The binder covers a mostly looped surface on its target, a GNAT family N-acetyltransferase. Acidic side chains dot this patch, interspersed with hydrophobic groups and exposed backbone. The binder is an 84-residue miniprotein that presents two helices to it. All structures and outcomes here are computed predictions, and real binding may differ.

Target sequence: MHSPVFRAATLGDVDSCYAIEVESYEGDEAATREKIATRIQQYPDGFLCMELAGEVVGFINAGCAWEVVMSDEEFKELIGHDPKAPNVVIMSVVVHPKYQGKGYSSLLMKTFINSMKEKNKETIHLMCKERHIDLYKHFGYQYVKPSESDHGGMTWHEMVMKL

Starting binder sequence: MSRRPMSRSERIREIERELEKLQEKMERAQRQIERRMAQLEENRGDGPAVAEIMDQIERVQERLAELQAEYAELARELRRLRAQ

Modelled complex:
Amino acid sequence: MHSPVFRAATLGDVDSCYAIEVESYEGDEAATREKIATRIQQYPDGFLCMELAGEVVGFINAGCAWEVVMSDEEFKELIGHDPKAPNVVIMSVVVHPKYQGKGYSSLLMKTFINSMKEKNKETIHLMCKERHIDLYKHFGYQYVKPSESDHGGMTWHEMVMKL
Amino acid sequence: MSRRPMSRSERIREIERELEKLQEKMERAQRQIERRMAQLEENRGDGPAVAEIMDQIERVQERLAELQAEYAELARELRRLRAQ
């Protein structure tokens, strides 16, 4: 029985994280390999990897902002990121499909939340699909509003947790 | 079934909305630069911190230049449409 290990990402993790990202999101929802690499390079302390038996099986990546604008696509490359800023903006939350349904997503999110509390962050923001709103409410997130962008009827929902 | 061409007035309103969004993005980028410039002064002598701050300033400045170019192009098109 293997307990997961949590650690910050390194550039050696780019390919494995990108593979999980592509398998977990569809179409333009998945970040590019270049964005994954940039997020690791620019803010590894905001890129939490979960390992099982030495393999990365899930991760959360985020940046920090003074002004949170969830429709800011350039922030996905951490343009405007400031590690001193108190507001955490999650860009990806993924667990490899092979490991879903086993409580690993919950453990990953709880670990990330505790890490941000220890860094004295004030909020965590994310976007999720409608089917996940109740899941994030269970973690302590509150609903804010639907996304202002409308790409072919796909609606994402903004949620926030006060830490 | 078939999509009609966008009317002149519809295109004008679309450009006006786009310019407004671009202005908001440019103002936010300017505030980000100002904040990081202040941090640069606070971190004089800390080489790694200064390098990180300067990298972000450059990245935001590049984005601001792109936004300014988009704004100028749309503003020029808007002037042409309004003169018709």

The binder's helix 1 faces target residues Trp66, Glu67, Val69, Asp72 and Asp82. Helix 2 faces the target's helical Gln42 and Glu74 and the stretch from Glu77 to Gly80. Mutations are always in the binder, and each design is compared with the template, the best design so far, initially the starting sequence.

## Design 1

R35I+D55T changes both helices. Arg35 lies against the target's Trp66, and Asp55 hydrogen-bonds to its Gln42. The design scores far below the template, with no reliable binding pose. Both replacements are β-branched, which helices tolerate poorly, and isoleucine may be too short to cover the tryptophan. Either could be responsible.

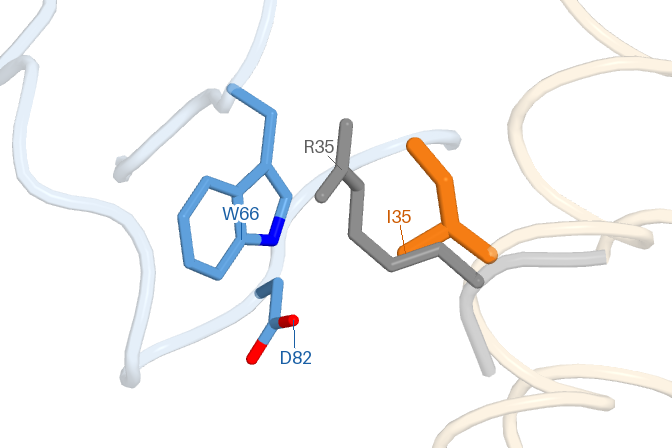
R35I near Trp66 and Asp82, with the old side chain gray, the new one orange and target residues blue. In every panel, a dashed line is a polar contact in that particular model; the discussion ignores those that don't recur across predictions.

## Design 2

E52R+V60D alters two lightly engaged helix 2 residues: Glu52 grazes the target's Pro83, and Val60 its Ile79 and Gly80. The result is far below the template, and the binder cannot be placed with confidence. Aspartate beside an isoleucine plausibly pays to shed its water, though the charge reversal at 52 may also matter.

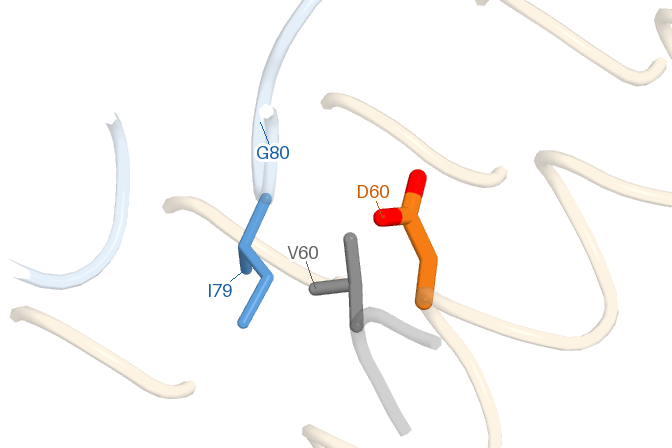
V60D beside target residues Ile79 and Gly80.

## Design 3

In Q56T+R59L, both original residues hydrogen-bond to the target's Gln42. They also bond to its backbone, Gln56 at Leu78 and Gly80, Arg59 at Glu77 and Leu78. This pair scores far below the template and yields no dependable complex. Leucine's side chain cannot form hydrogen bonds and threonine has little reach, so the polar network probably unravels.

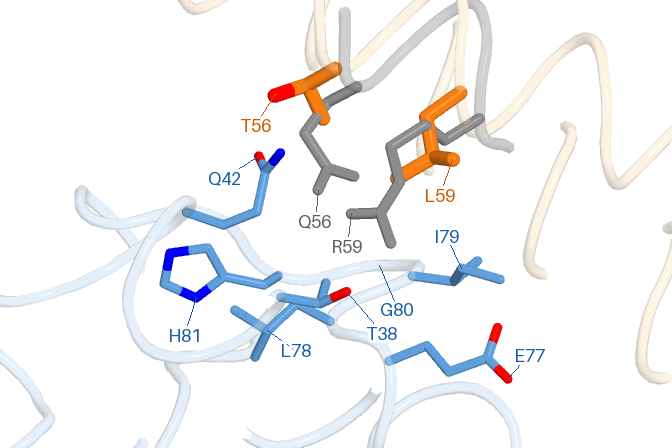
R59L and Q56T near the target's Gln42 and Glu77 to His81.

## Design 4

R31H+Q56S+V60I replaces Arg31, which forms a salt bridge with the target's Glu67, along with the hydrogen-bonding Gln56 and Val60 beside the target's Ile79. Together they score far below the template, leaving the pose uncertain. Histidine is shorter than arginine and mostly neutral, and serine is shorter than glutamine, so lost reach may outweigh any added packing.

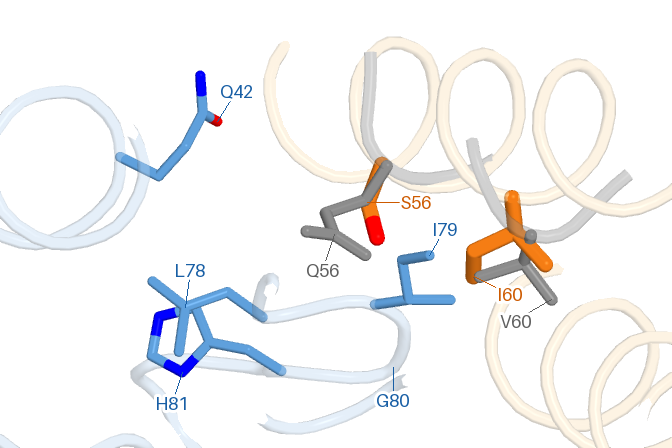
Q56S and V60I near the target's Gln42 and Leu78 to His81.

## Design 5

E62T+R63F acts on helix 2. Glu62 has no lasting target contact, while Arg63 rests on the target's Glu74 and Ile79 and forms a salt bridge with the former. The design scores above the template and replaces it.

Phe63 packs against the same two residues, and the binder's Lys25 now pairs with Glu74. The ring likely suits Ile79 while lysine takes over the charge pairing. Thr62 makes no steady contact, but an indirect contribution remains possible.

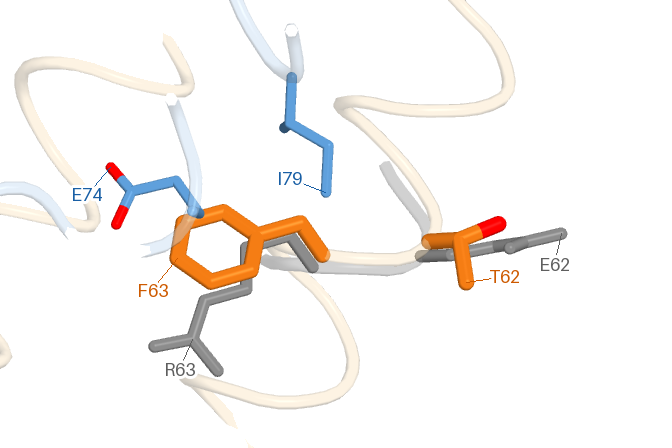
R63F and E62T, with target residues Glu74 and Ile79.

## Design 6

R36Y+E42K+E52S removes Arg36, which packs and pairs with the target's Asp82. The binder's Glu42 and Glu52 merely brush the target's Lys84 and Pro83, respectively. The score is below the template's.

Tyr36 still packs on Asp82 and hydrogen-bonds to the target's His81 backbone, and the binder's Gln32 gains a bond to Asp82. Lys42 and Ser52 hold no steady contact. The lost salt bridge or the two removed acids could be the cost; the contacts do not settle it.

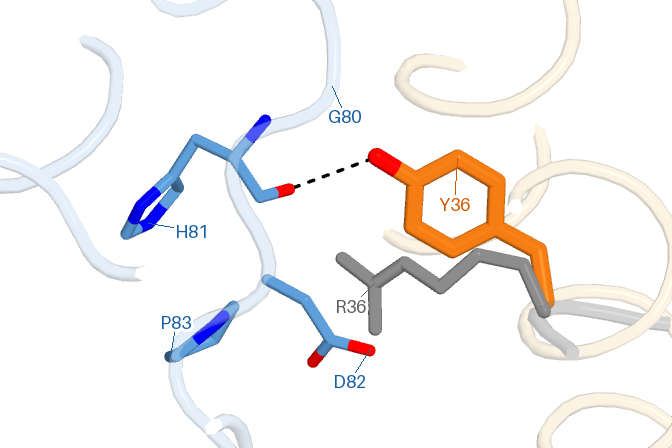
R36Y beside the target loop from Gly80 to Pro83.

## Design 7

R28E+R31Q+F63Y starts with Arg28, which lies across the target's Glu67 and Val69 and pairs with its Asp72. Arg31 pairs with Glu67, and Phe63 covers the target's Glu74 and Ile79. Scoring far below the template, the design has no convincing pose. Two positive charges disappear and a negative one arrives beside target acids, making repulsion a likely cause.

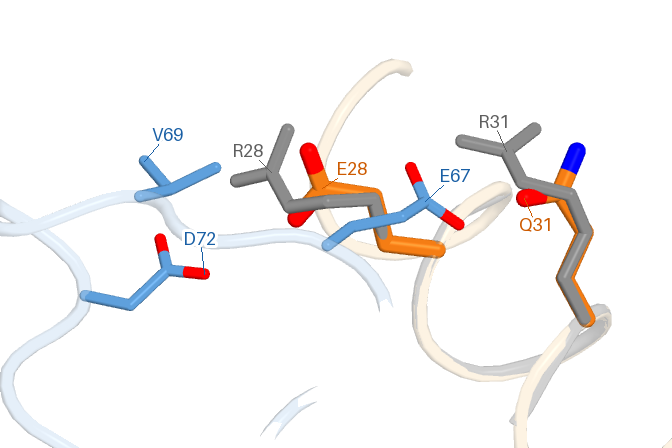
R28E and R31Q, overlaid on the template's pose, near target residues Glu67, Val69 and Asp72.

## Design 8

R28E+R31K+E42F changes the same two arginines, partners of the target's Asp72 and Glu67, plus the binder's Glu42 at the edge of the target's Lys84. It lands far below the template, without a trustworthy pose. Keeping a positive charge at 31 is therefore insufficient in this combination, and suspicion falls on glutamate at 28.

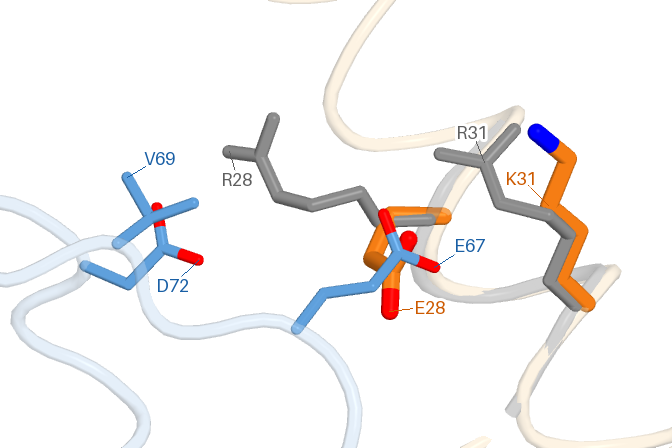
R28E and R31K, overlaid on the template's pose, near target residues Glu67, Val69 and Asp72.

## Design 9

K25G+R35N+R36K replaces three basic residues. Lys25 pairs with the target's Glu74, Arg36 with its Asp82, and Arg35, resting on its Trp66, now also pairs with Glu67. The trio scores far below the template, and no clear complex emerges. Glycine and asparagine cannot keep their salt bridges, and both tend to weaken helices, which may explain the drop.

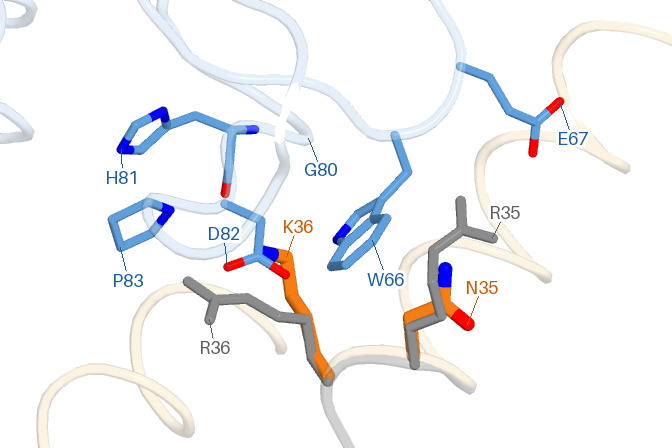
R36K and R35N, overlaid on the template's pose, near the target's Trp66, Glu67 and Asp82.

## Design 10

Q39L+F63Y alters Gln39, hydrogen-bonded to the target's Asp82, and Phe63, seated on its Glu74 and Ile79. These modest changes score far below the template, with the binder's position unresolved. Leucine forfeits the hydrogen bond, and tyrosine's hydroxyl may fit poorly at a packed site. Tyr63 also appears in design 7, but is never tested alone.

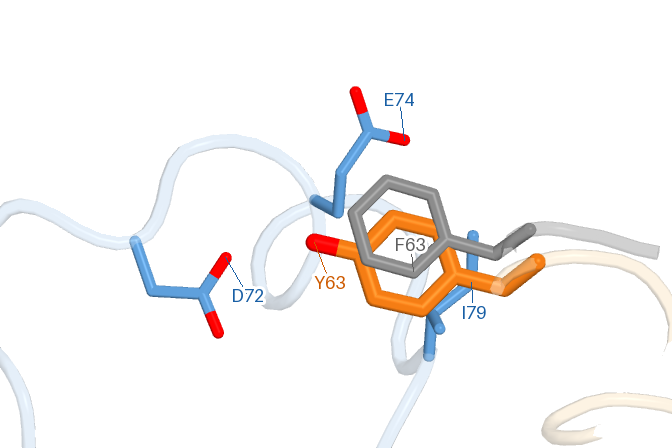
F63Y near target residues Asp72, Glu74 and Ile79.

## Design 11

K25R+R28E+N43V changes the partners of the target's Glu74 and Asp72, plus Asn43, which skims its Lys84. The design falls far below the template and lacks a credible pose. All three designs containing Glu28 fare this way despite different companions, consistent with an acid being unwelcome between the target's Glu67 and Asp72.

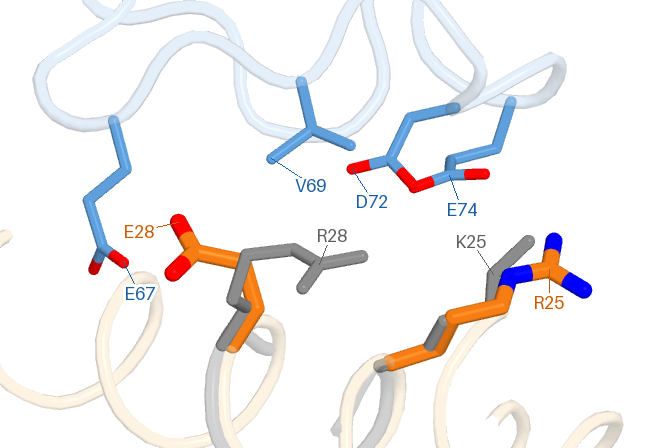
R28E and K25R, overlaid on the template's pose, near target residues Glu67, Asp72 and Glu74.

## Design 12

K25S+R35M+Q39Y affects Lys25's salt bridge to the target's Glu74, Arg35's contacts with its Trp66 and Glu67, and Gln39's bond to its Asp82. The score drops far below the template's, and docking is uncertain. Methionine could still cover tryptophan, but neither it nor serine is charged, so two lost salt bridges are a plausible explanation.

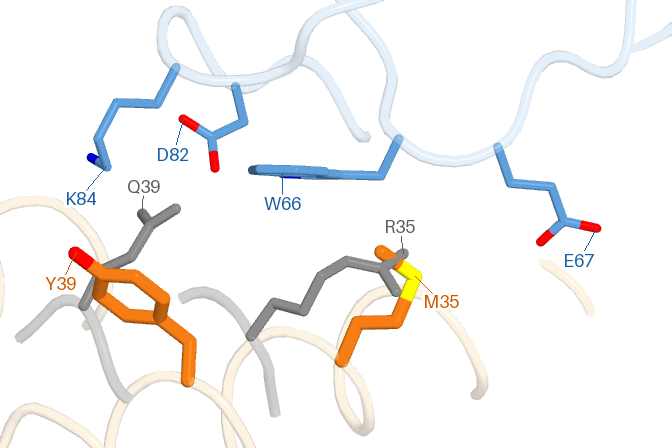
R35M and Q39Y near target residues Trp66, Glu67, Asp82 and Lys84.

## Design 13

R36Y+D55Q+Q56R replaces Arg36, paired with the target's Asp82, and two residues bonded to its Gln42: Asp55 and Gln56, the latter also reaching the backbone of Leu78 and Gly80. This combination scores above the template and is carried forward.

Tyr36 packs on Asp82 and hydrogen-bonds to the target backbone at Gly80 and His81. Arg56 lies against the target's Pro83, while Gln55 only grazes Gln42. The binder's Gln32 gains a bond to Asp82, and its Gln39 packs on the target's Lys84. Closer coverage of this loop, and a more positive charge, may repay the lost bonds. Since design 6 also has Tyr36, the tyrosine's value seems to depend on its company.

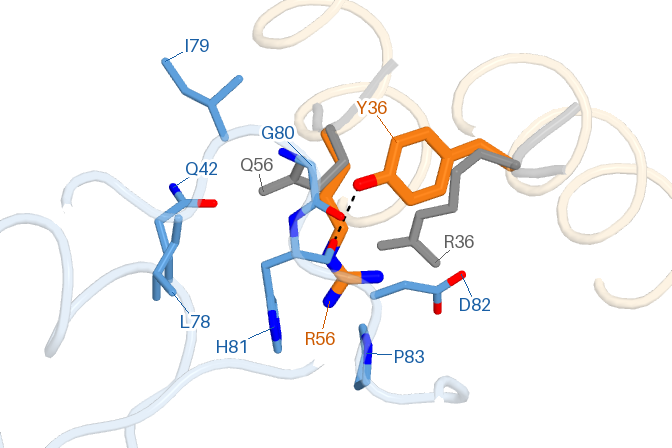
R36Y and Q56R near the target's Gln42 and Leu78 to Pro83.

## Design 14

K25S+Y36L removes Lys25's salt bridge with the target's Glu74 and the tyrosine that grips its Gly80 to Asp82. The pair scores far below the template.

Ser25 only brushes the target's Asp72, Leu36 scarcely meets Asp82, and the binder's Gln32 loses the packing it has on Gly80 in the template. Leucine has no hydroxyl to offer the backbone, so the binder probably loosens at two separate sites.

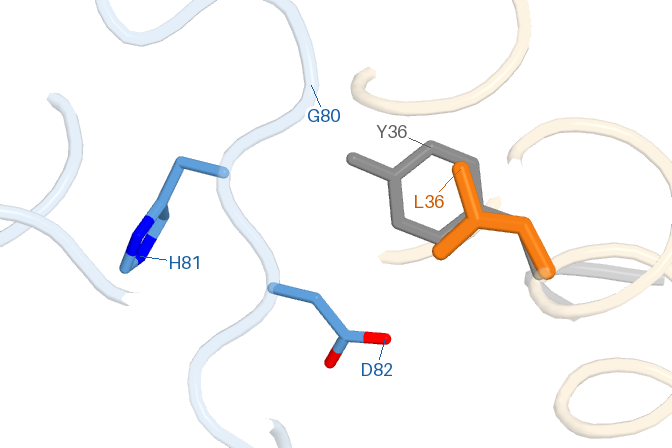
Y36L beside target residues Gly80, His81 and Asp82.

## Design 15

K25Y+R31P+Q39M replaces Lys25 and Arg31, paired with the target's Glu74 and Glu67, and Gln39, which contacts its Asp82 and Lys84. The outcome is far below the template, with no well-defined pose. Beyond the lost polar contacts, proline lacks a backbone NH and likely disrupts helix 1.

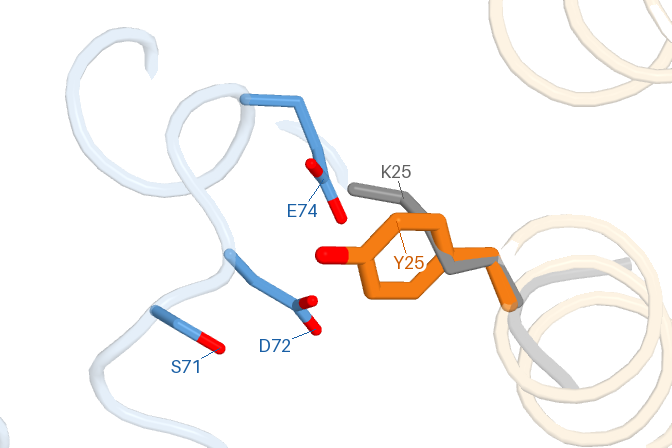
K25Y, overlaid on the template's pose, near target residues Ser71, Asp72 and Glu74.

## The best design and what the target favors

Design 13 is the overall best, carrying R36Y+D55Q+Q56R+E62T+R63F. It scores far above the starting design, and its interface is predicted with confidence.

Final binder sequence: MSRRPMSRSERIREIERELEKLQEKMERAQRQIERYMAQLEENRGDGPAVAEIMQRIERVQTFLAELQAEYAELARELRRLRAQ

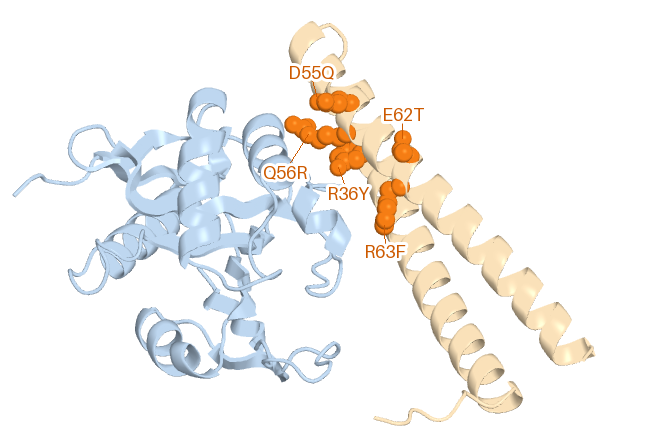
The final complex, with the target pale blue, the binder pale orange and side chains that differ from the start as orange spheres.

Because mutations always come in groups, single-position preferences remain inferences. On helix 1, the predictions favor long, positive side chains facing the target's acids: Lys25 for Glu74, Arg28 for Asp72, and Arg31 and Arg35 for Glu67. Arg28 and Arg35 also pack on the target's Val69 and Trp66, respectively.

At the target's Gly80 to Lys84 loop, they favor side chains that both pack and hydrogen-bond: the binder's Gln32, Gln39 and, in the right company, Tyr36. On helix 2, Arg56 covers the target's Pro83, Arg59 bonds to its Glu77 and Leu78 backbone, and the hydrophobic Val60 and Phe63 meet its Ile79.

The predictions argue against acids at binder positions 28 and 60, uncharged replacements at 25, 31 and 35, short side chains at 56, side chains unable to hydrogen-bond at 36, 39 and 59, proline within helix 1 and, tentatively, tyrosine at 63.